The target is the viral protein Gp13.

Target sequence: MSVSRIRALLEGHLSAVVAGLKYPLGDILVAWENTPTDRPSLTNVMLVPNLMPAESDSISLQQTDVIYQGIFQITAMIPAGHGTRAPEKLADDIAAAFPATLMLRDASGFAVGVSGPASVFNGLATDTGYNIPISVTYRALT

Starting minibinder sequence: SKAEKLQYQEVKFIAKLMFYANILNLVEQAKQNGDTKKYKMYSRMAERKLKRTIKFYEENILPLLQ

Here is the predicted structure of the unmutated complex.
Amino acid sequence: MSVSRIRALLEGHLSAVVAGLKYPLGDILVAWENTPTDRPSLTNVMLVPNLMPAESDSISLQQTDVIYQGIFQITAMIPAGHGTRAPEKLADDIAAAFPATLMLRDASGFAVGVSGPASVFNGLATDTGYNIPISVTYRALT
Amino acid sequence: SKAEKLQYQEVKFIAKLMFYANILNLVEQAKQNGDTKKYKMYSRMAERKLKRTIKFYEENILPLLQ
């Protein structure tokens, strides 16, 4: 199933990126989609990745050449008290790890490409923190 | 605890709402640019994202409020 392969490649890349990042105000946690969790934290950054596939379009009558595309959005949930400077740098660093030239491949040769530069959107201040969306458009061809 | 579970689910829910809002911004940008293909694609994604977000709330937040 192509959605699960796309998710595995994109989430795997995010995991590797996070492992290489430093955040001066604490740890970076990741809340993987549909993972049962019992590790709430209000004091560390939490990245919340979500995958939203677009509707699939067949480009051939035999449906052997299907374009899968959509958005992989990483919401950086920043605790209150971290200010904006370090969180915004973190968001920029994550976005830079998804350049438009990025191509991710599994062992079978299936590939997912980033189809444009990742976008960092305006943060949303809430009572519990500051939330920065990072949007990655992707495309895969089977 | 139940309260800690609720806080964690609310964080995930806020992220889903922010994702939905971003898709709506893409719909509006496509409309302003006259990009009919993107407008249709993002509009359908927005509808599906809203349904998934409501389902998340019903499955993961409502039970913890009882």

All structures here are predicted, and every verdict on binding is computed from their interfaces rather than measured.

## Candidate 1: F19->R

The mutation F19->R, in the binder's first helix, is predicted to diminish binding greatly. In the starting design, F19 lies against N50, M52, I71 and Q73 on the target's strands. With arginine, the binder has no reliable placement, so there are no new contacts to examine. This uncharged patch probably offers nothing to compensate for burying a positive charge.

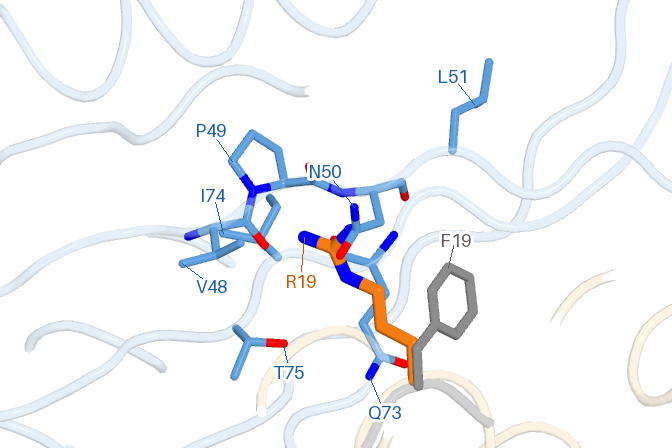
F19->R laid onto the earlier design's pose near target N50, L51 and Q73, with the old side chain gray, the new one orange and target residues blue. Each close-up shows one of several predicted models, with close polar atoms joined by dashes; the text goes by what most predictions agree on, which may be fewer bonds.

## Candidate 2: I23->L

I23->L leaves predicted binding about the same. Both isomers only graze target M52 and I71 from the first helix, although binder M45 now also reaches target G70. Such light contact may explain why the branching matters little. The starting design remains the best design so far.

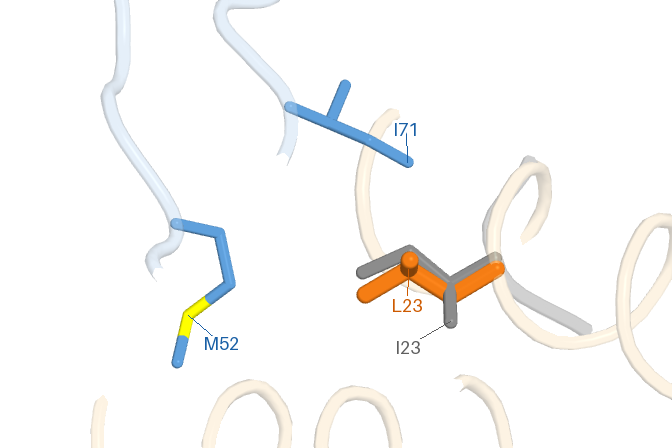
I23->L beside target M52 and I71.

## Candidate 3: A15->M

With A15->M, the candidate comes out far behind in the prediction. The small alanine on the first helix fits against target V48 and T75. Methionine keeps these neighbors and adds target M77, but binder I14 loses M77, binder K12 loses its hydrogen bond to the backbone of target T35, and binder K16 loses its salt bridge to target E33. The longer side chain seems to displace the helix around it.

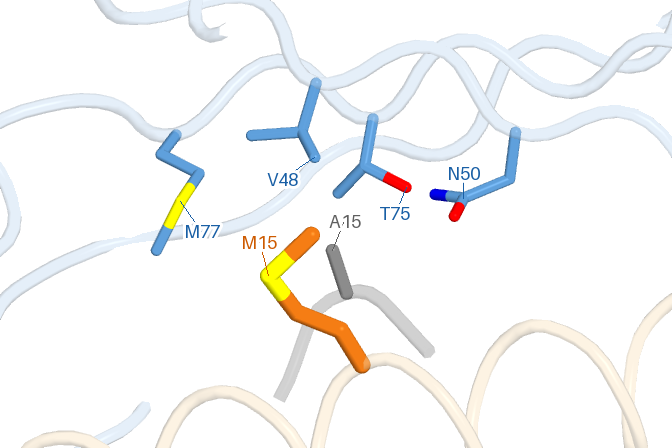
A15->M among target V48, N50, T75 and M77.

## Candidate 4: Y42->E and R44->K

Combining Y42->E and R44->K in the second helix gives a much poorer predicted binder, with no dependable bound structure. Previously, Y42 brushed target I71 and R44 formed a salt bridge with target E55. Lysine preserves the positive charge with less reach, while glutamate puts a negative charge near a hydrophobic side chain. This candidate alone cannot separate their effects.

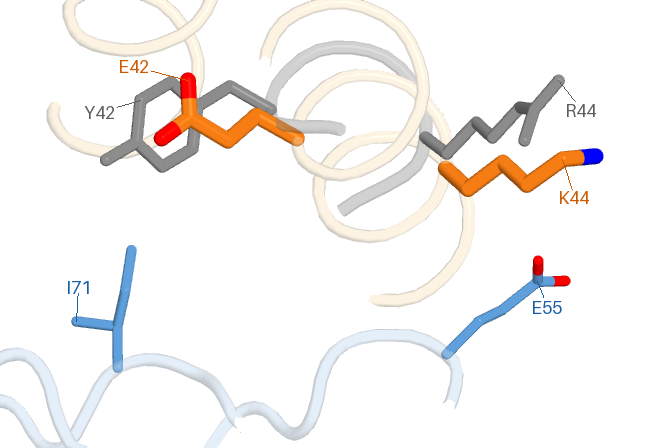
R44->K and Y42->E with target E55 and I71.

## Candidate 5: R48->F

R48->F is predicted to diminish binding. From the second helix, arginine rests against target M52 and donates a hydrogen bond to the backbone of target P53. Phenylalanine still meets M52 and also touches target E55, but its ring cannot make that bond. Arginine probably suits this site because it combines a greasy stem with a polar tip.

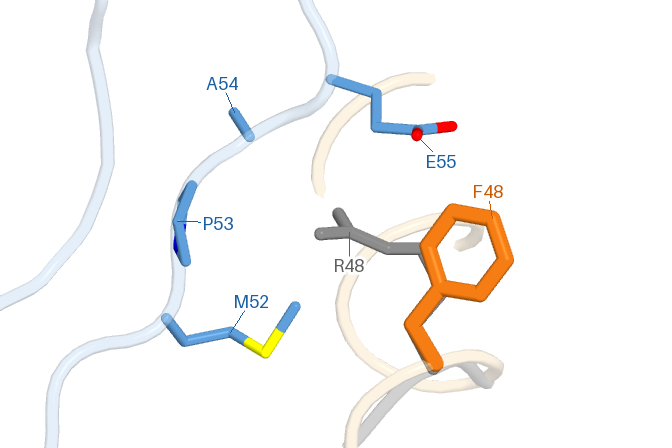
R48->F alongside target M52, P53, A54 and E55.

## Candidate 6: K16->V and M45->E

The pair K16->V and M45->E falls far behind in the prediction, and the binder's position becomes uncertain. Valine cannot replace the salt bridge from K16 to target E33. Glutamate brings a charge to the spot where M45, on the second helix, nestled against target M52, A54 and I71. Either change could be responsible.

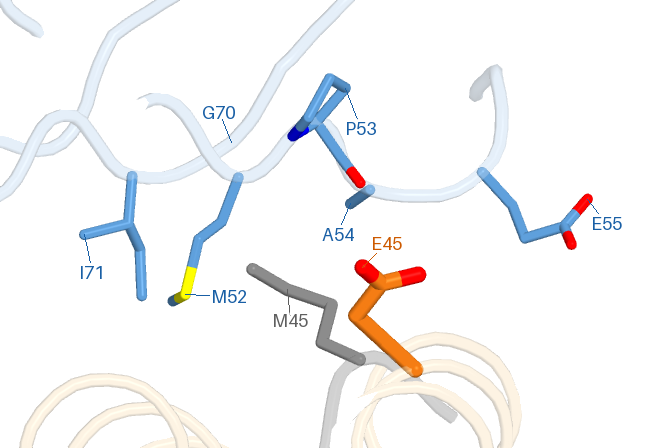
M45->E near target M52, A54, E55 and I71.

## Candidate 7: K49->Q and R52->I

Together, K49->Q and R52->I are predicted to boost binding. Both original second-helix residues leaned on target M52. Glutamine maintains that contact, whereas isoleucine scarcely reaches it. Elsewhere, binder F19 gains target L51, binder I23 settles against target M52, and binder R48 forms a salt bridge with target E55.

Removing positive charge from around a hydrophobic methionine may let the neighbors fit better, though neither mutation can be credited alone. Both are carried forward in the new best design so far.

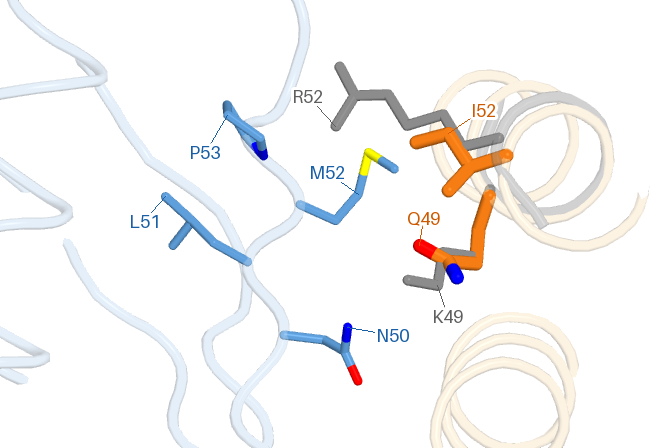
K49->Q and R52->I near target N50, L51, M52 and P53.

## Candidate 8: Y42->E

On its own, Y42->E makes a far poorer predicted binder than the best design so far. The tyrosine lies against target I71 in that design, and with glutamate no convincing complex emerges. Trading an aromatic ring for a charge beside isoleucine is a likely cause. This mutation may therefore have been enough to account for candidate 4, leaving the effect of R44->K unknown.

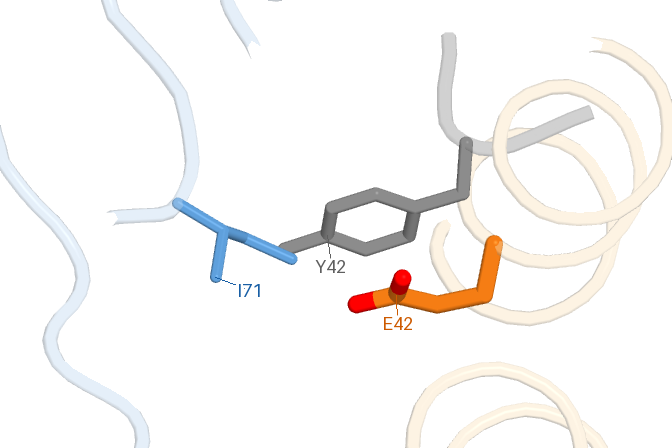
Y42->E next to target I71.

## Candidate 9: Y8->R and A15->L

A candidate carrying Y8->R and A15->L comes out well behind in the prediction, by a large margin. Y8, early in the first helix, covered target A31, T37, P40 and M46. Arginine leaves them for target D38 and R39, forming a salt bridge with the aspartate but approaching the like charge of R39. Leucine at 15 keeps target T75 and exchanges V48 for M77.

Binder Q7 and I14 lose their contacts with target L42 and M77, and the bridge from binder K16 to target E33 breaks. Crowding at 15 would echo candidate 3, but losing the tyrosine may matter too.

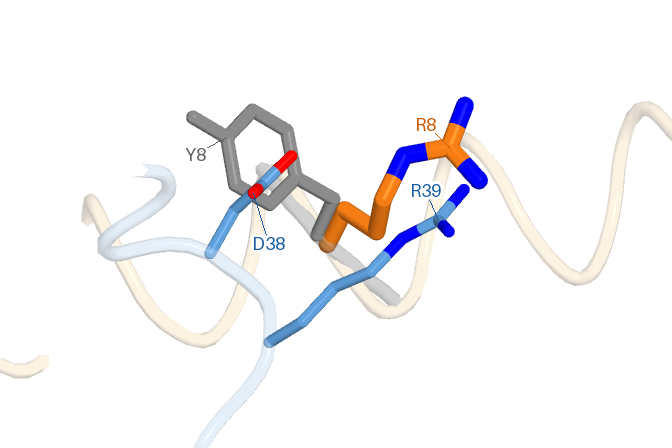
Y8->R near target D38 and R39, with the old binder laid onto the new pose.

## Candidate 10: Q7->M and F19->V

Predicted binding drops sharply with Q7->M and F19->V. Methionine at 7 retains target L42 and adds P40. Valine at 19 still meets target N50, M52 and Q73 but loses L51 and I71, while binder I23 and R48 both lose their hold on target M52. Valine may be too short for this site, although its effect is not isolated from the methionine's.

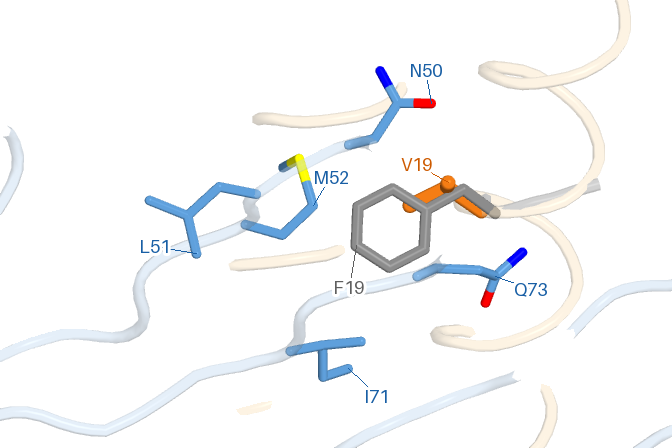
F19->V among target N50, L51, M52, I71 and Q73.

## Candidate 11: F19->L

F19->L comes out ahead in the prediction. Leucine keeps target I71 and Q73 while giving up N50, L51 and M52. The backbone of neighboring binder M18 now hydrogen-bonds to target Q73, and binder I14 shifts from target M77 to N131. The salt bridge between binder R48 and target E55 disappears.

A plausible reading is that leucine stays uncharged, unlike arginine, and reaches I71, unlike valine, while letting the helix sit more comfortably than phenylalanine does. L19 joins Q49 and I52 in the best design so far.

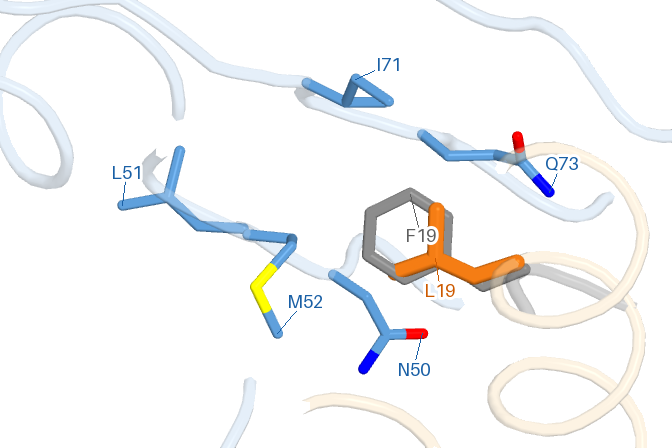
F19->L with target N50, L51, M52, I71 and Q73.

## Candidate 12: Q7->I and V11->Y

Introducing Q7->I and V11->Y into the first helix yields a poorer predicted binder. Isoleucine touches target L42 as glutamine did, and tyrosine adds target M46 to valine's contacts with M77 and T128. However, binder I14 leaves target T126 and N131 and returns to M77. The bulky ring may nudge the helix aside, but the two mutations cannot be judged separately.

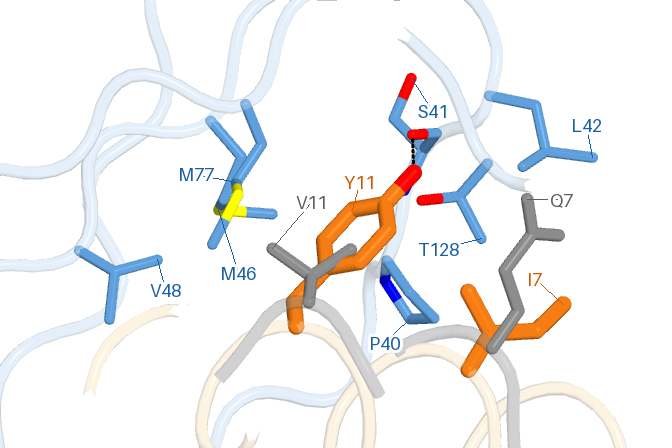
V11->Y and Q7->I near target L42, M46, M77 and T128.

## Candidate 13: S1->D and L19->H

S1->D with L19->H is predicted to diminish binding severely. The model no longer places the binder with any certainty. S1, at the binder's tip, had no consistent contact with the target, whereas L19 sat against target I71 and Q73. The polar histidine is thus the likelier cause, in keeping with arginine at this position, although it is not tested alone.

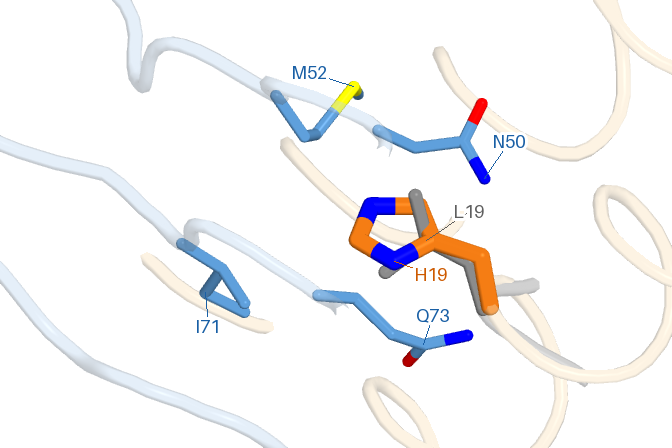
L19->H near target N50, M52, I71 and Q73.

## Candidate 14: L26->F and R44->L

The combination of L26->F and R44->L comes out behind in the prediction. L26, on the first helix, only skimmed target I71, and phenylalanine makes fuller contact with both I71 and target S135. Leucine at 44 gives up the salt bridge to target E55, and the backbone of binder M18 loses its hydrogen bond to target Q73. The added hydrophobic contact apparently does not repay these polar losses, though each mutation's share is unknown.

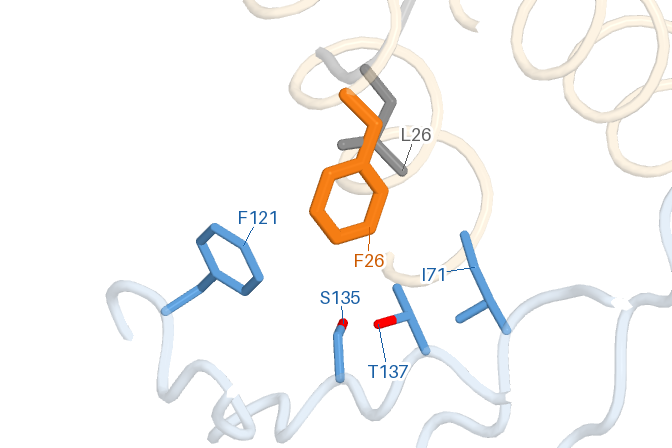
L26->F near target I71, F121, S135 and T137.

## Candidate 15: M45->F

M45->F produces a much poorer predicted binder. Phenylalanine keeps methionine's contacts with target M52, P53, A54 and I71 and adds G70, and binder R48 regains its salt bridge to target E55. Meanwhile, binder M41 loses target A54 and binder I14 loses target N131. These exchanges do not clearly explain so large a drop. A rigid ring may fit badly where a flexible methionine can adapt.

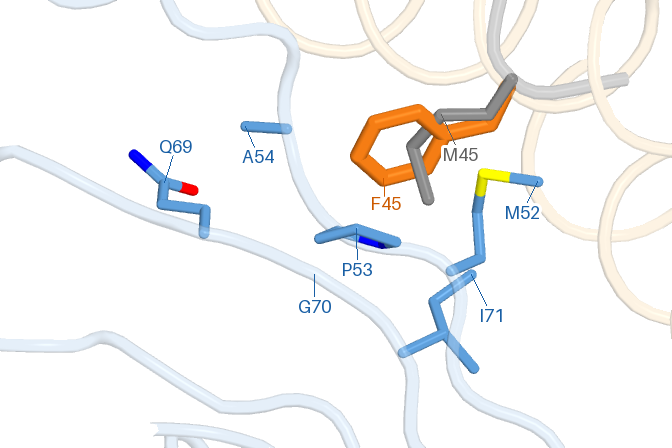
M45->F among target M52, P53, A54, G70 and I71.

## Candidate 16: Q7->N

Shortening a side chain with Q7->N is predicted to diminish binding. Asparagine retains the contact with target L42 and adds target T128, so the contacts do not explain the result. Asparagine generally favors helices less than glutamine does, which could contribute here.

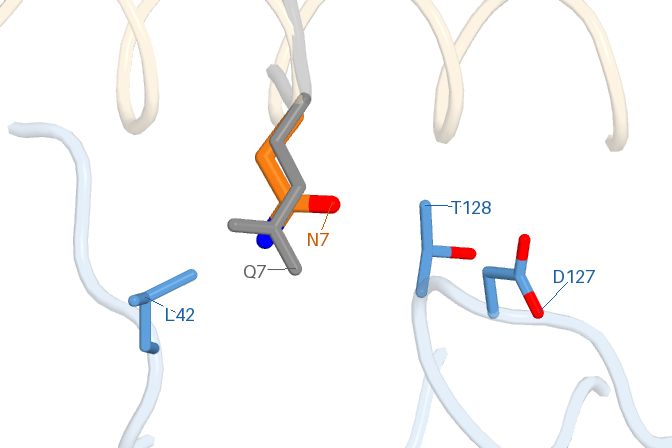
Q7->N beside target L42, D127 and T128.

## Candidate 17: V11->Y and M18->T

With V11->Y and M18->T, the candidate trails the best design so far in the prediction. Tyrosine keeps target M77 but loses T128. M18 spanned target L124, N131 and P133, whereas threonine reaches only P133, and the backbone hydrogen bond to target Q73 is gone. Binder L17 picks up target L124, and binder I14 again trades target N131 for M77. Threonine seems too short to cover this patch, but the tyrosine, also present in candidate 12, may contribute.

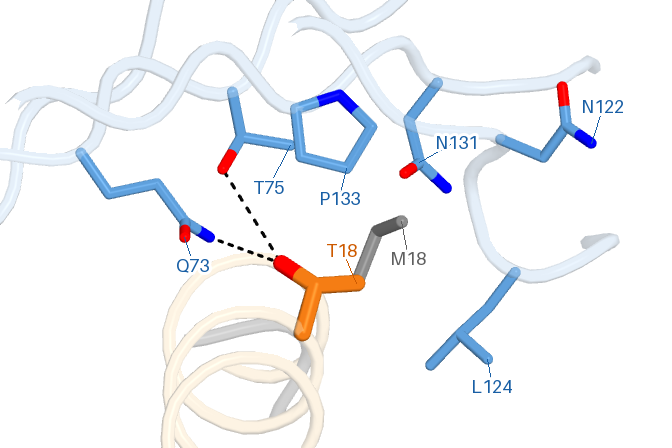
M18->T near target Q73, L124, N131 and P133.

## Candidate 18: K12->R and I52->M

K12->R and I52->M make no appreciable difference to predicted binding. K12 lay only loosely near target A31, T35 and V48. Arginine rests on A31 and hydrogen-bonds to the backbone of target W32 and T35. Methionine at binder position 52 also meets target M52 more fully than isoleucine did. The new contacts bring no evident gain, perhaps because ordering long side chains has a cost, and neither mutation is kept.

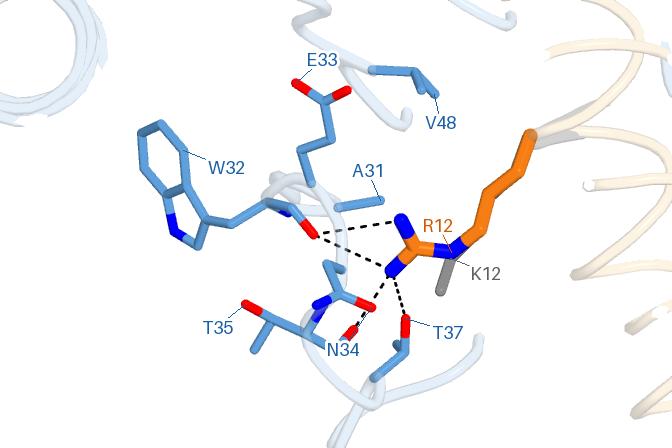
K12->R near target A31, W32, T35 and V48.

## Candidate 19: E10->A

E10->A gives a poorer predicted binder. The glutamate on the first helix only just reached target T128, and alanine makes no persistent contact. Its neighbors change more: binder V11 loses target T128, and binder I14 leaves target T126 and N131 for M77. E10 may help position this stretch of helix despite contributing little direct contact.

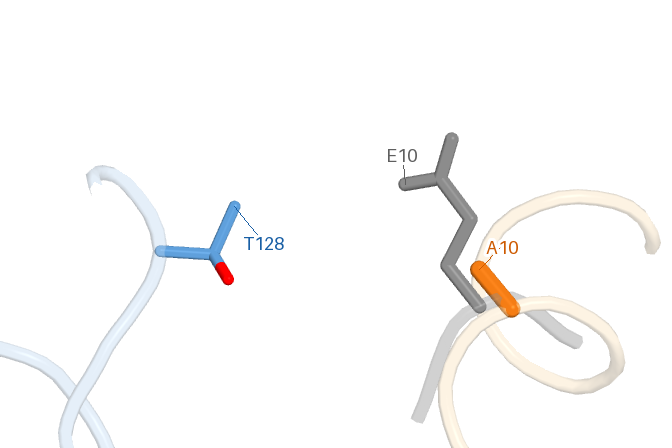
E10->A next to target T128.

## What the predictions favor

The best design overall is candidate 11, which carries F19->L, K49->Q and R52->I. It comes out far ahead of the starting design in the prediction, and its interface is modelled with confidence.

Final sequence: SKAEKLQYQEVKFIAKLMLYANILNLVEQAKQNGDTKKYKMYSRMAERQLKITIKFYEENILPLLQ

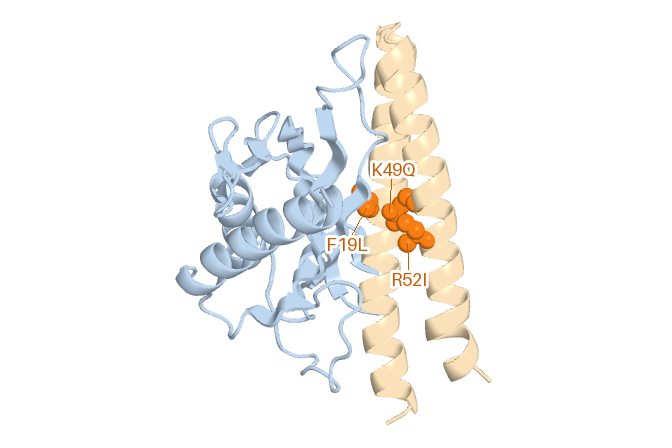
The final complex, with the target pale blue, the binder pale orange and the side chains that differ from the start as orange spheres.

On the binder's first helix, the predictions favor side chains sized closely to the target's surface. Position 15 suits a small alanine against target V48 and T75, and position 19 a medium hydrophobic leucine against target I71 and Q73. Binder Y8 covers target A31, T37, P40 and M46, binder V11 and I14 lie along target M77, T126, T128 and N131, and binder M18 spans target L124, N131 and P133. Binder N22, never varied, hydrogen-bonds to target Q73 and S135. At the margin, binder Q7 and E10 are preferred to asparagine and alanine, respectively.

On the second helix, the predictions favor a flexible methionine at 45 against target M52, P53, A54 and I71, and tyrosine over glutamate at 42. Binder R48 supplies a hydrogen bond to the backbone of target P53, while binder K37 and R44 pair with target D57 and E55. Near target M52, the uncharged binder pair Q49 and I52 is preferred to the original lysine and arginine.

The clearest changes to avoid are a positive charge at binder position 19, a negative charge at 42, and extra bulk at 15 or 45. Tyrosine at 11 and threonine at 18 are also suspect, though tested only in pairs. For predicted binding to this target, an added contact often counts for less than preserving the fit of the neighboring residues.